# Minibinder mutations against a DUF995 domain-containing protein

The target is a DUF995 domain-containing protein from Alphaproteobacteria.

Target sequence: MSALRSFVLLLASATLLGGCWYSSSVSGGKDGTADMRKLDEAIAKTTPQQATAAMSNKTWRRVMGSGQAVHYSTSDGRDFLWIYGENRIFHGQWRVETGADAKGQTVTRLCFRYPADAINPLSNTPGAEWHCWSAGMVLHYVRERVDGDPLQLASRTQAPFPLDPRHQTLSQLQARIPR

Starting binder sequence: MSEKGKELLEEHKERLEEIKEKYKATGDKKKALEEAKEAFENFVERYGGYLEEAEEAFLETLREILD

This is the structural model for those sequences.
């Protein structure tokens, strides 16, 4: 056990630092095949108009692995990001693009960019680069979406408090914001 | 893309190849899909976001298993 523990600590440290092994759940506890077919279908079917409507003047919360993030995305392409592990609200941009996937089929993408000094709220690179998702991928991982900016992210430079690894609803987050 | 980002991407691709080889050997579709999803979500968390090449690798793997 002790020698195996040394190897396990290295692997577990990498896994725990990654936070995504899903040790807390068997990936959804439901038919993973159906979930993956839904994702694949969402990527193929999401239109630029749907992506725009889903983001415009919306506060939305996404959960992927153990991390969560809350965005406020304006109708004019601004994005305010409150991400797990950060005490800063990142002021950036979003836009919809279209492109081709590896099979040459049209895919709608949602793209984000943050200030250069935002070393990595969404990437392991300097913040000034655009990073694009398939729009269907983004929407698949959205847990909650509401109109407007109830958390007032657009007026903040600092997070009201650090997001926990355990995600909370937008109403629960709003209730925790001091007056 | 940073050098750290390139390392994460290569690690991601290698893991997906391992999952596909294991699937070919075992035929265990459910486990292969679970592992592929976990690999992609781990990549996204470590990378801090989305990378088109990582998504493409994941979707290619997913479609091979689902087929």
């Amino acid at each position: 056990m002790s020698a195996l523990r040394s190897f396990v600590l290295l692997l577990a440290s990498a896994t725990l630092l990654g936070g995504c092994w899903y040790s807390s759940s068997v990936s959804g506890g439901k038919d993973g095949t159906a979930d993956m077919r839904k994702l694949d279908e969402a990527i193929a079917k999401t239109t630029p108009q749907q992506a725009t409507a889903a983001m415009s003047n919306k506060t939305w919360r996404r959960v992927m692995g153990s991390g969560q993030a809350v965005h406020y995305s304006t109708s004019d392409g601004r994005d305010f990001l409150w991400i797990y592990g950060e005490n800063r609200i990142f002021h950036g941009q979003w836009r919809v693009e279209t492109g081709a996937d590896a099979k040459g089929q049209t895919v709608t993408r949602l793209c984000f960019r943050y200030p250069a000094d935002a070393i990595n709220p969404l990437s392991n690179t300097p913040g000034a680069e655009w990073h694009c998702w398939s729009a269907g991928m983004v929407l698949h991982y959205v847990r909650e979406r509401v109109d407007g900016d109830p958390l007032q992210l657009a007026s903040r430079t600092q997070a009201p408090f650090p997001l926990d690894p355990r995600h909370q609803t937008l109403s629960q987050l709003q209730a925790r914001i001091p007056r | 893309m940073s050098e750290k980002g390139k390392e994460l991407l290569e690690e991601h691709k290698e893991r997906l190849e391992e999952i596909k080889e294991k699937y070919k050997a075992t035929g265990d579709k459910k486990k292969a899909l679970e592992e592929a999803k976990e690999a992609f979500e781990n990549f996204v968390e470590r990378y801090g976001g989305y990378l088109e090449e990582a998504e493409e690798a994941f979707l290619e793997t997913l479609r091979e298993i689902l087929d």

Every structure and binding outcome described here is computed rather than measured.

## 1. E41→Y and Y47→H

Both mutations lie in binder helix 2, where E41 packs against target M64 and Y141 and hydrogen-bonds to the latter, while Y47 only grazes the target. Predicted binding drops sharply relative to the starting design, which remains the lead. No reliable pose emerges. Tyrosine may fit poorly in the glutamate's polar site, but the mutations are not tested separately.

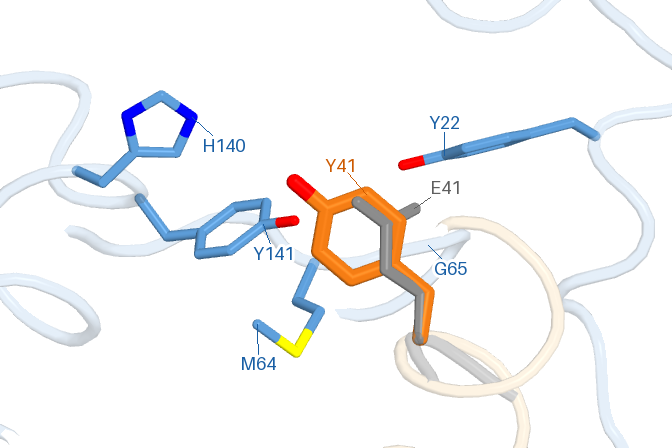
E41→Y, overlaid on the earlier design's pose near target M64, G65 and Y141, with the old side chain gray, the new one orange and target residues blue. Dashes in these pictures mark polar contacts in a single prediction; the text counts only contacts that most of the models share.

## 2. K37→R and E38→L

In binder helix 2, K37 rests against target M36, and E38 has no stable contact. The predicted outcome for target engagement is a loss, and neither mutation is kept. The mutant cannot be placed with confidence, so its contacts offer no explanation.

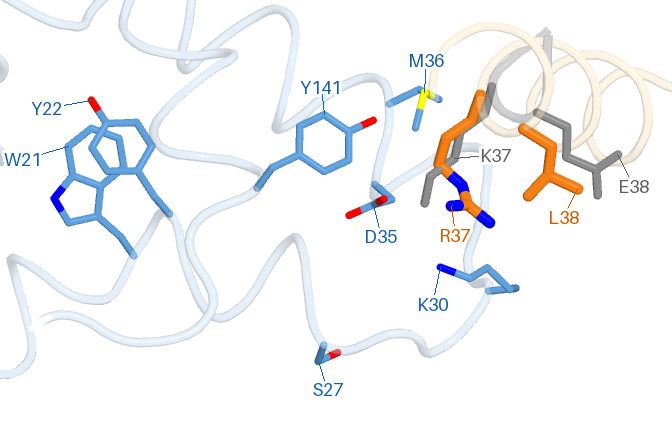
K37→R and E38→L near target K30, D35, M36 and Y141.

## 3. Y50→P and L51→N

In the loop between binder helices 2 and 3, Y50 lies against target C132 and W133, while L51 makes no lasting contact. This mutant is predicted to bind more avidly and becomes the current lead. The pose shifts: P50 also reaches target H131, N51 brushes target C132, and binder E55 gains packing on target W133. Proline may stiffen the loop in a shape suited to this strand, though the gain belongs to the pair.

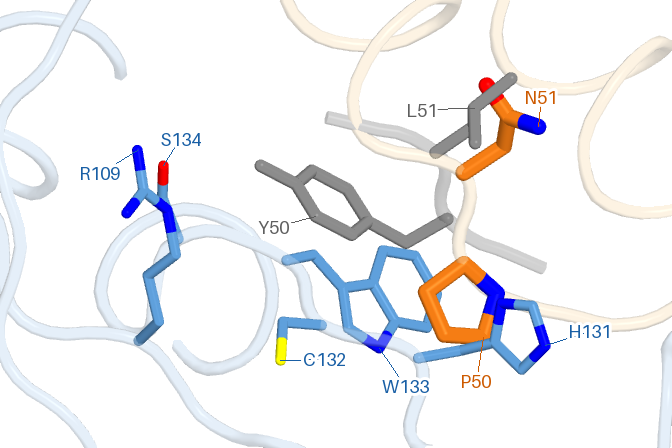
Y50→P and L51→N beside target H131, C132 and W133.

## 4. G48→L

Binder loop residue G48 makes only glancing contact with target I83 and S123. Under this mutation, predicted affinity holds steady, and the lead is unchanged. L48 packs against target I83 and N120, while binder E52 trades its salt bridge with target R109 for a hydrogen bond to the target's C132 backbone. These changes may offset each other.

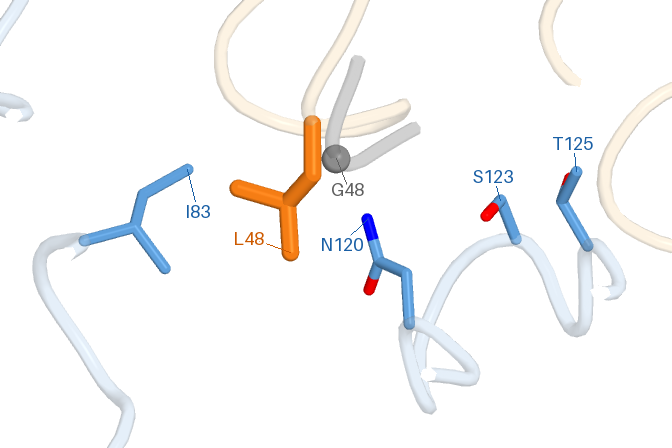
G48→L among target I83, N120, S123 and T125.

## 5. G49→S, E55→L and L66→W

Binder loop residue G49 has no stable contact. In helix 3, E55 hydrogen-bonds to target S134 and packs on W133 and M137, while L66 meets target T33, M36 and R37. Grafting these mutations onto the current lead greatly loosens its predicted grip, and they are dropped. No dependable pose results. Leucine cannot reproduce the glutamate's side-chain hydrogen bonds, a plausible cause, although the bulky tryptophan could also interfere.

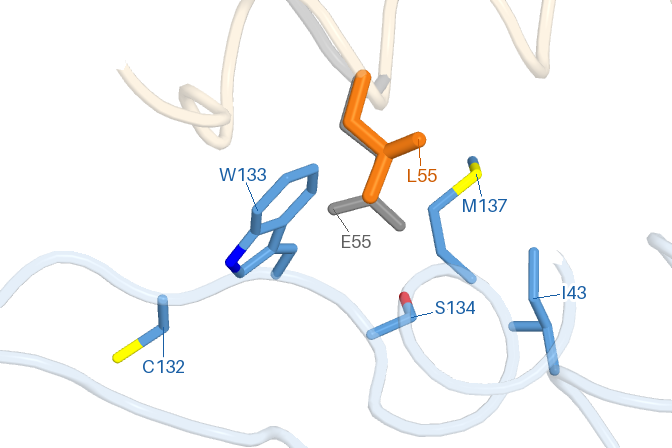
E55→L, overlaid on the earlier design's pose near target W133, S134 and M137.

## 6. L33→F and E52→D

L33, in binder helix 2, packs against target T33 and M36; E52, in helix 3, pairs with target R109 and touches C132. Modelled binding goes down, so the lead stands. F33 contacts target G32 and D35 instead, and D52 has only a backbone hydrogen bond with target C132. Binder K37 and L66 also lose packing on target M36 and R37, respectively, suggesting a poorer fit along that target helix.

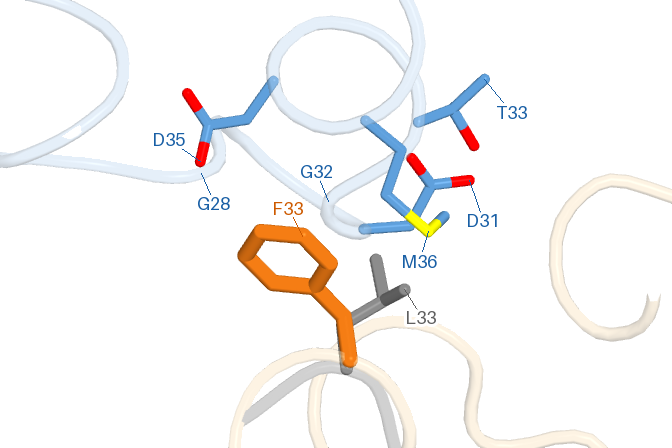
L33→F near target G32, T33, D35 and M36.

## 7. E41→S, E45→N and E55→L

All three binder glutamates form hydrogen bonds: E41 to target G65 and Y141, E45 to target S66, and E55 to target S134. The result for engagement is a large predicted loss, and the mutant is discarded. Its position on the target is uncertain. Serine and asparagine may be too short to reach the same partners, and leucine has no polar group.

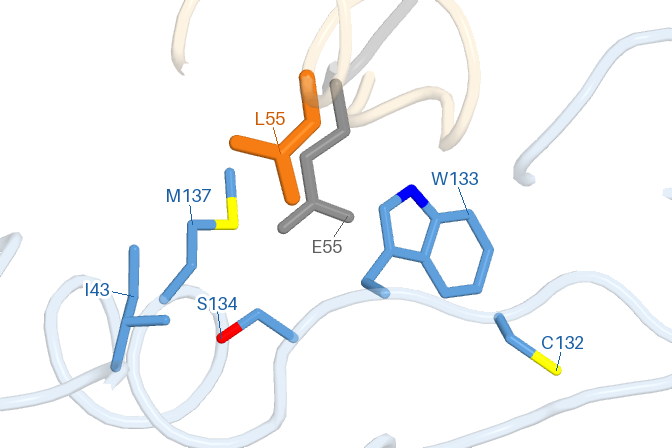
E55→L beside target W133, S134 and M137.

## 8. Y47→F

At the end of binder helix 2, Y47 packs against target S123 and hydrogen-bonds to it through the backbone. The mutant is expected to bind more avidly than the current lead and replaces it. F47 retains a backbone bond to target S123 and packs on N124. Only a hydroxyl is removed, suggesting that a plain aromatic ring sits more comfortably against this target loop.

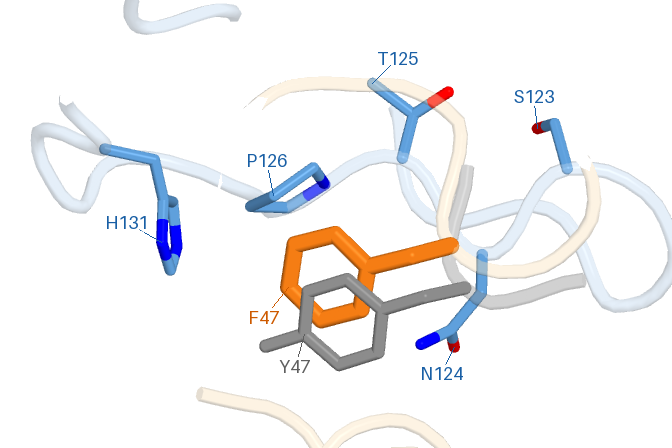
Y47→F beside target S123, N124 and T125.

## 9. L8→H, L59→F and R63→E

L8, in binder helix 1, skims target N124. In helix 3, L59 packs against target I43 and M137, and R63 forms a salt bridge with target D40. With these mutations, predicted affinity falls steeply, and none is retained. H8 has no stable contact, F59 keeps the leucine's partners, and E63 pairs with target K103 instead. The new salt bridge may be a poor substitute, or the larger ring may crowd its site.

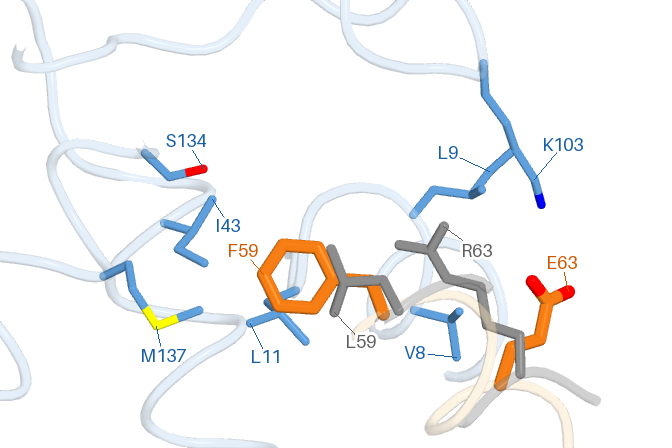
L59→F and R63→E near target I43, K103 and M137.

## 10. M1→W, E41→L and E52→L

The binder's terminal M1 grazes target E129, E41 hydrogen-bonds to target Y141, and E52 engages target R109 and C132. Adding these mutations loosens the modelled grip, leaving the lead in place. W1 gains contacts with target P126 and E129. Both leucines pack against the target but lose the glutamates' polar bonds, and binder F40 loses contact with target M64. The added hydrophobic contact apparently fails to compensate.

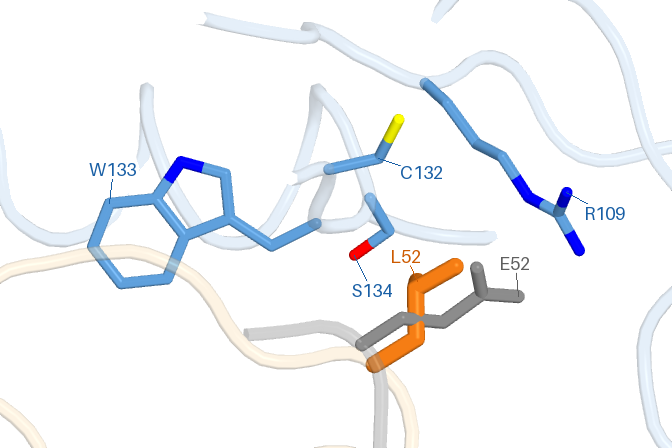
E52→L near target R109, C132 and W133.

## 11. E45→R and E56→L

Binder E45 hydrogen-bonds to target S66 and packs along S66 and G67, while E56, in helix 3, touches target A102. Computed binding goes down markedly, and the pair is set aside. R45 keeps a hydrogen bond to target S66 but loses the packing, and L56 scarcely reaches target A102. These modest changes do not explain so large a drop.

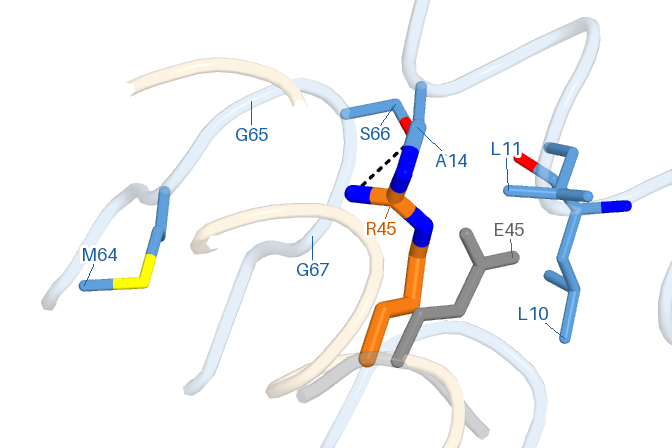
E45→R beside target G65, S66 and G67.

## 12. E34→K

E34, in binder helix 2, has no persistent contact in the current lead. The predicted effect on engagement is essentially nil, and the mutation is not adopted. K34 also stays clear of the target, which probably explains why reversing the charge matters little in this pose.

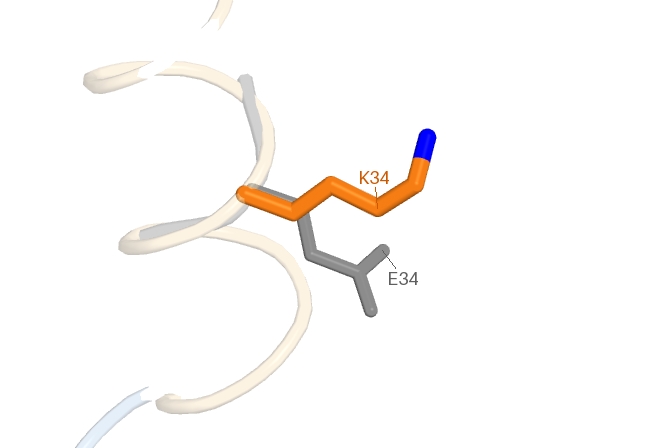
E34→K, with no target residue close enough to be drawn.

## 13. F58→Q and L59→F

In binder helix 3, F58 and L59 both pack against target M137, and L59 also meets target I43. This mutant is predicted to bind far less avidly than the current lead and is not kept. No trustworthy pose is found. Polar glutamine probably suits this hydrophobic patch poorly, but L59→F also appears in mutant 9 and may contribute to both losses.

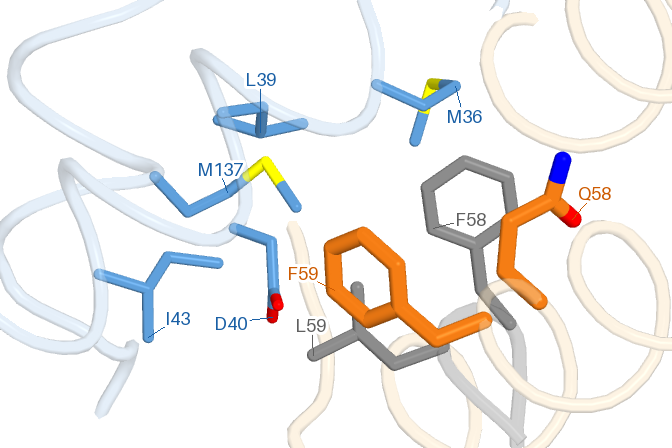
F58→Q and L59→F near target L39, I43 and M137.

## 14. K30→D, G49→Y and L62→S

K30, in binder helix 2, lies against target D31; loop residue G49 brushes target R62; and L62, in helix 3, packs on target M36. Under these mutations, predicted affinity goes up, giving a new lead. Y49 packs against target Y114, N120, G127 and H131 and hydrogen-bonds to the A118 backbone. D30 hydrogen-bonds to target T33 despite the nearby negative charge of target D31, and S62 still touches target M36. The tyrosine plausibly fills space that glycine leaves empty, though its contribution is not isolated.

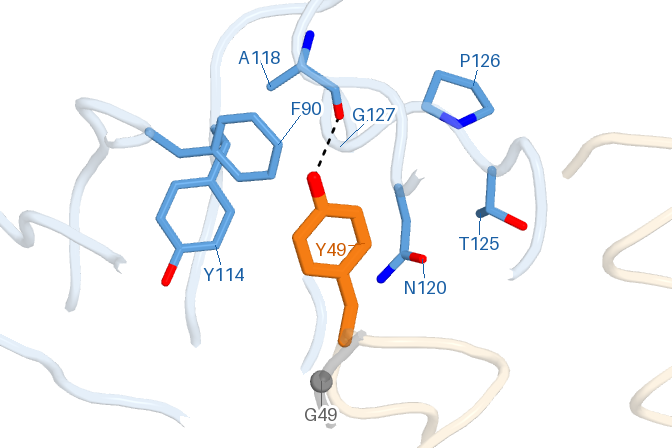
G49→Y among target Y114, A118, N120 and G127.

## 15. D30→E and E45→L

Binder D30 hydrogen-bonds to target T33, and E45 to target S66. Introducing both mutations leaves the predicted grip about the same, so the lead stays. E30 preserves the bonding to target T33 and also reaches the G32 backbone, while L45 gives up its hydrogen bonds for faint contacts. Either the bonds to target S66 are dispensable or E30 makes up for them.

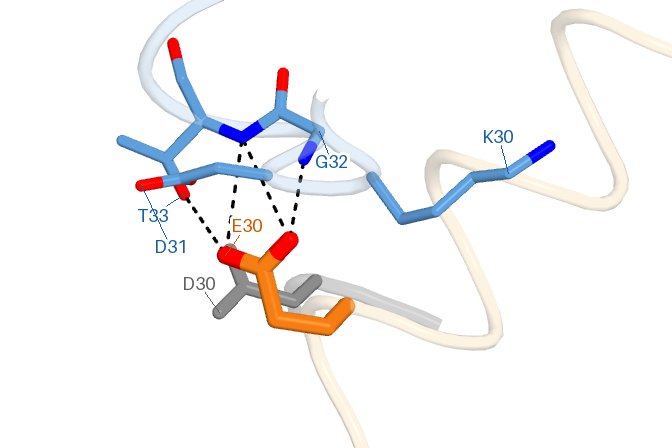
D30→E beside target D31, G32 and T33.

## 16. E52→T

In the current lead, binder E52 packs against target C132 and shares a backbone hydrogen bond with it. Predicted binding stays put, and the glutamate is retained. T52 keeps that bond and adds another to the same backbone, while binder F47 and P50 lose backbone bonds to target N120 and H131. A negative charge appears unnecessary here.

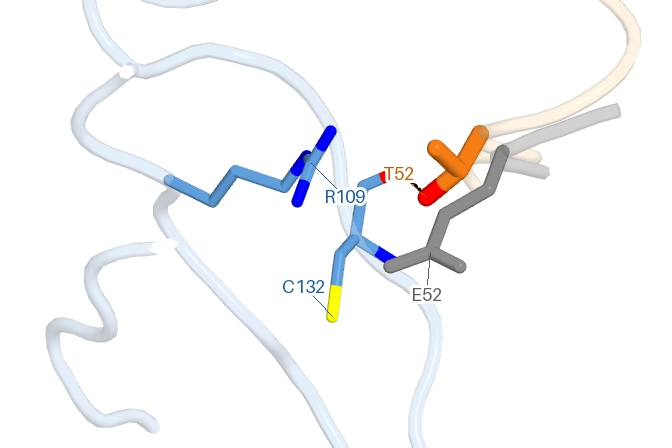
E52→T near target R109 and C132.

## 17. E34→I and E55→R

Binder E34 now packs against target G29 and K30 and hydrogen-bonds to the backbone of target K30 and D31; E55 remains bonded to target S134. The outcome for engagement is a severe predicted loss, and both mutations are rejected. The model yields no convincing pose. Arginine likely cannot replace glutamate as a hydrogen-bond acceptor, and isoleucine cannot make the side-chain bonds available to E34.

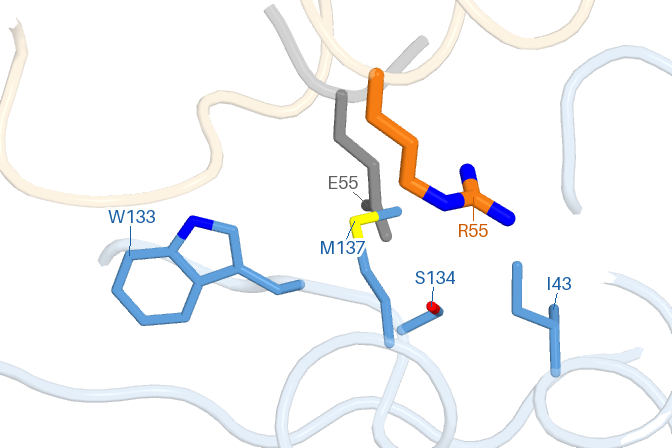
E55→R near target W133, S134 and M137.

## 18. L33→D, R46→Q and L66→R

Binder L33 packs against target G32, T33 and M36, R46 shares a backbone hydrogen bond with target S123, and L66 touches target T33 and R37. The mutant is expected to bind less avidly than the current lead, which is retained. D33 adds a hydrogen bond to target T33 and R66 pairs with target D40, but Q46 loses the backbone bond, as does binder F47 with target N120. Weaker anchoring on that target loop, or placing charges where leucines packed, may outweigh the gains.

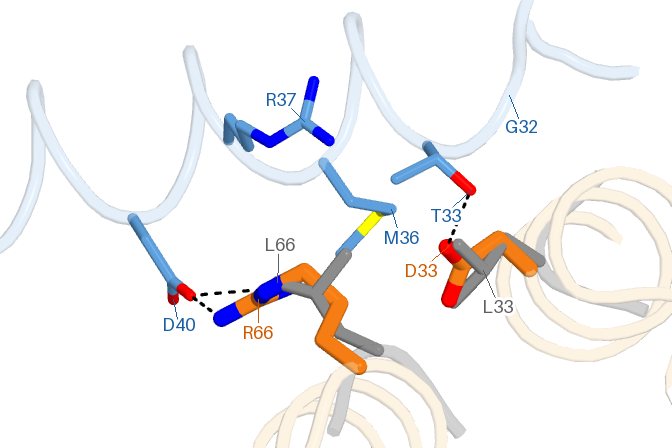
L33→D and L66→R near target T33, M36, R37 and D40.

## The final design and what the target favors

The best design is mutant 14, which carries K30→D, Y47→F, G49→Y, Y50→P, L51→N and L62→S. It is predicted to bind far better than the starting design, with a confidently modelled interface.

Final binder sequence: MSEKGKELLEEHKERLEEIKEKYKATGDKDKALEEAKEAFENFVERFGYPNEEAEEAFLETSREILD

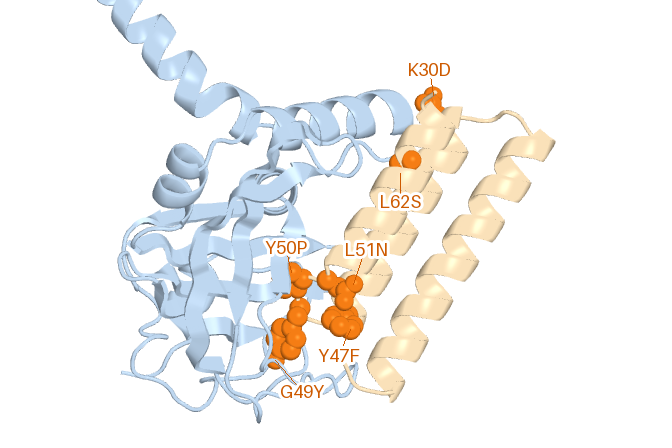
The final complex, with the target pale blue, the binder pale orange and side chains that differ from the start shown as orange spheres.

The predictions favor ring-shaped side chains in and beside the binder loop: phenylalanine at 47 against the target's N120–T125 loop, tyrosine at 49 reaching target Y114 and H131, and proline at 50 on target H131–W133. Only Y47→F shows its benefit in isolation.

They also favor keeping the hydrophobic binder residues F40, V44, F58 and L59 over target M64, W133, M137, L39 and I43, with L33 and L66 near target T33. Polar anchors surround this packing: binder E41 to target Y141, E55 to target S134, R63 to target D40, and an acidic residue at 30 to target T33. Binder position 48 tolerates leucine, and 52 tolerates threonine.

The changes to avoid are replacing binder E41 or E55, enlarging L59 to phenylalanine, reversing the charge at 45 or 63, and putting bulky or charged residues at 33 and 66. Each accompanies a predicted loss, although always alongside other mutations.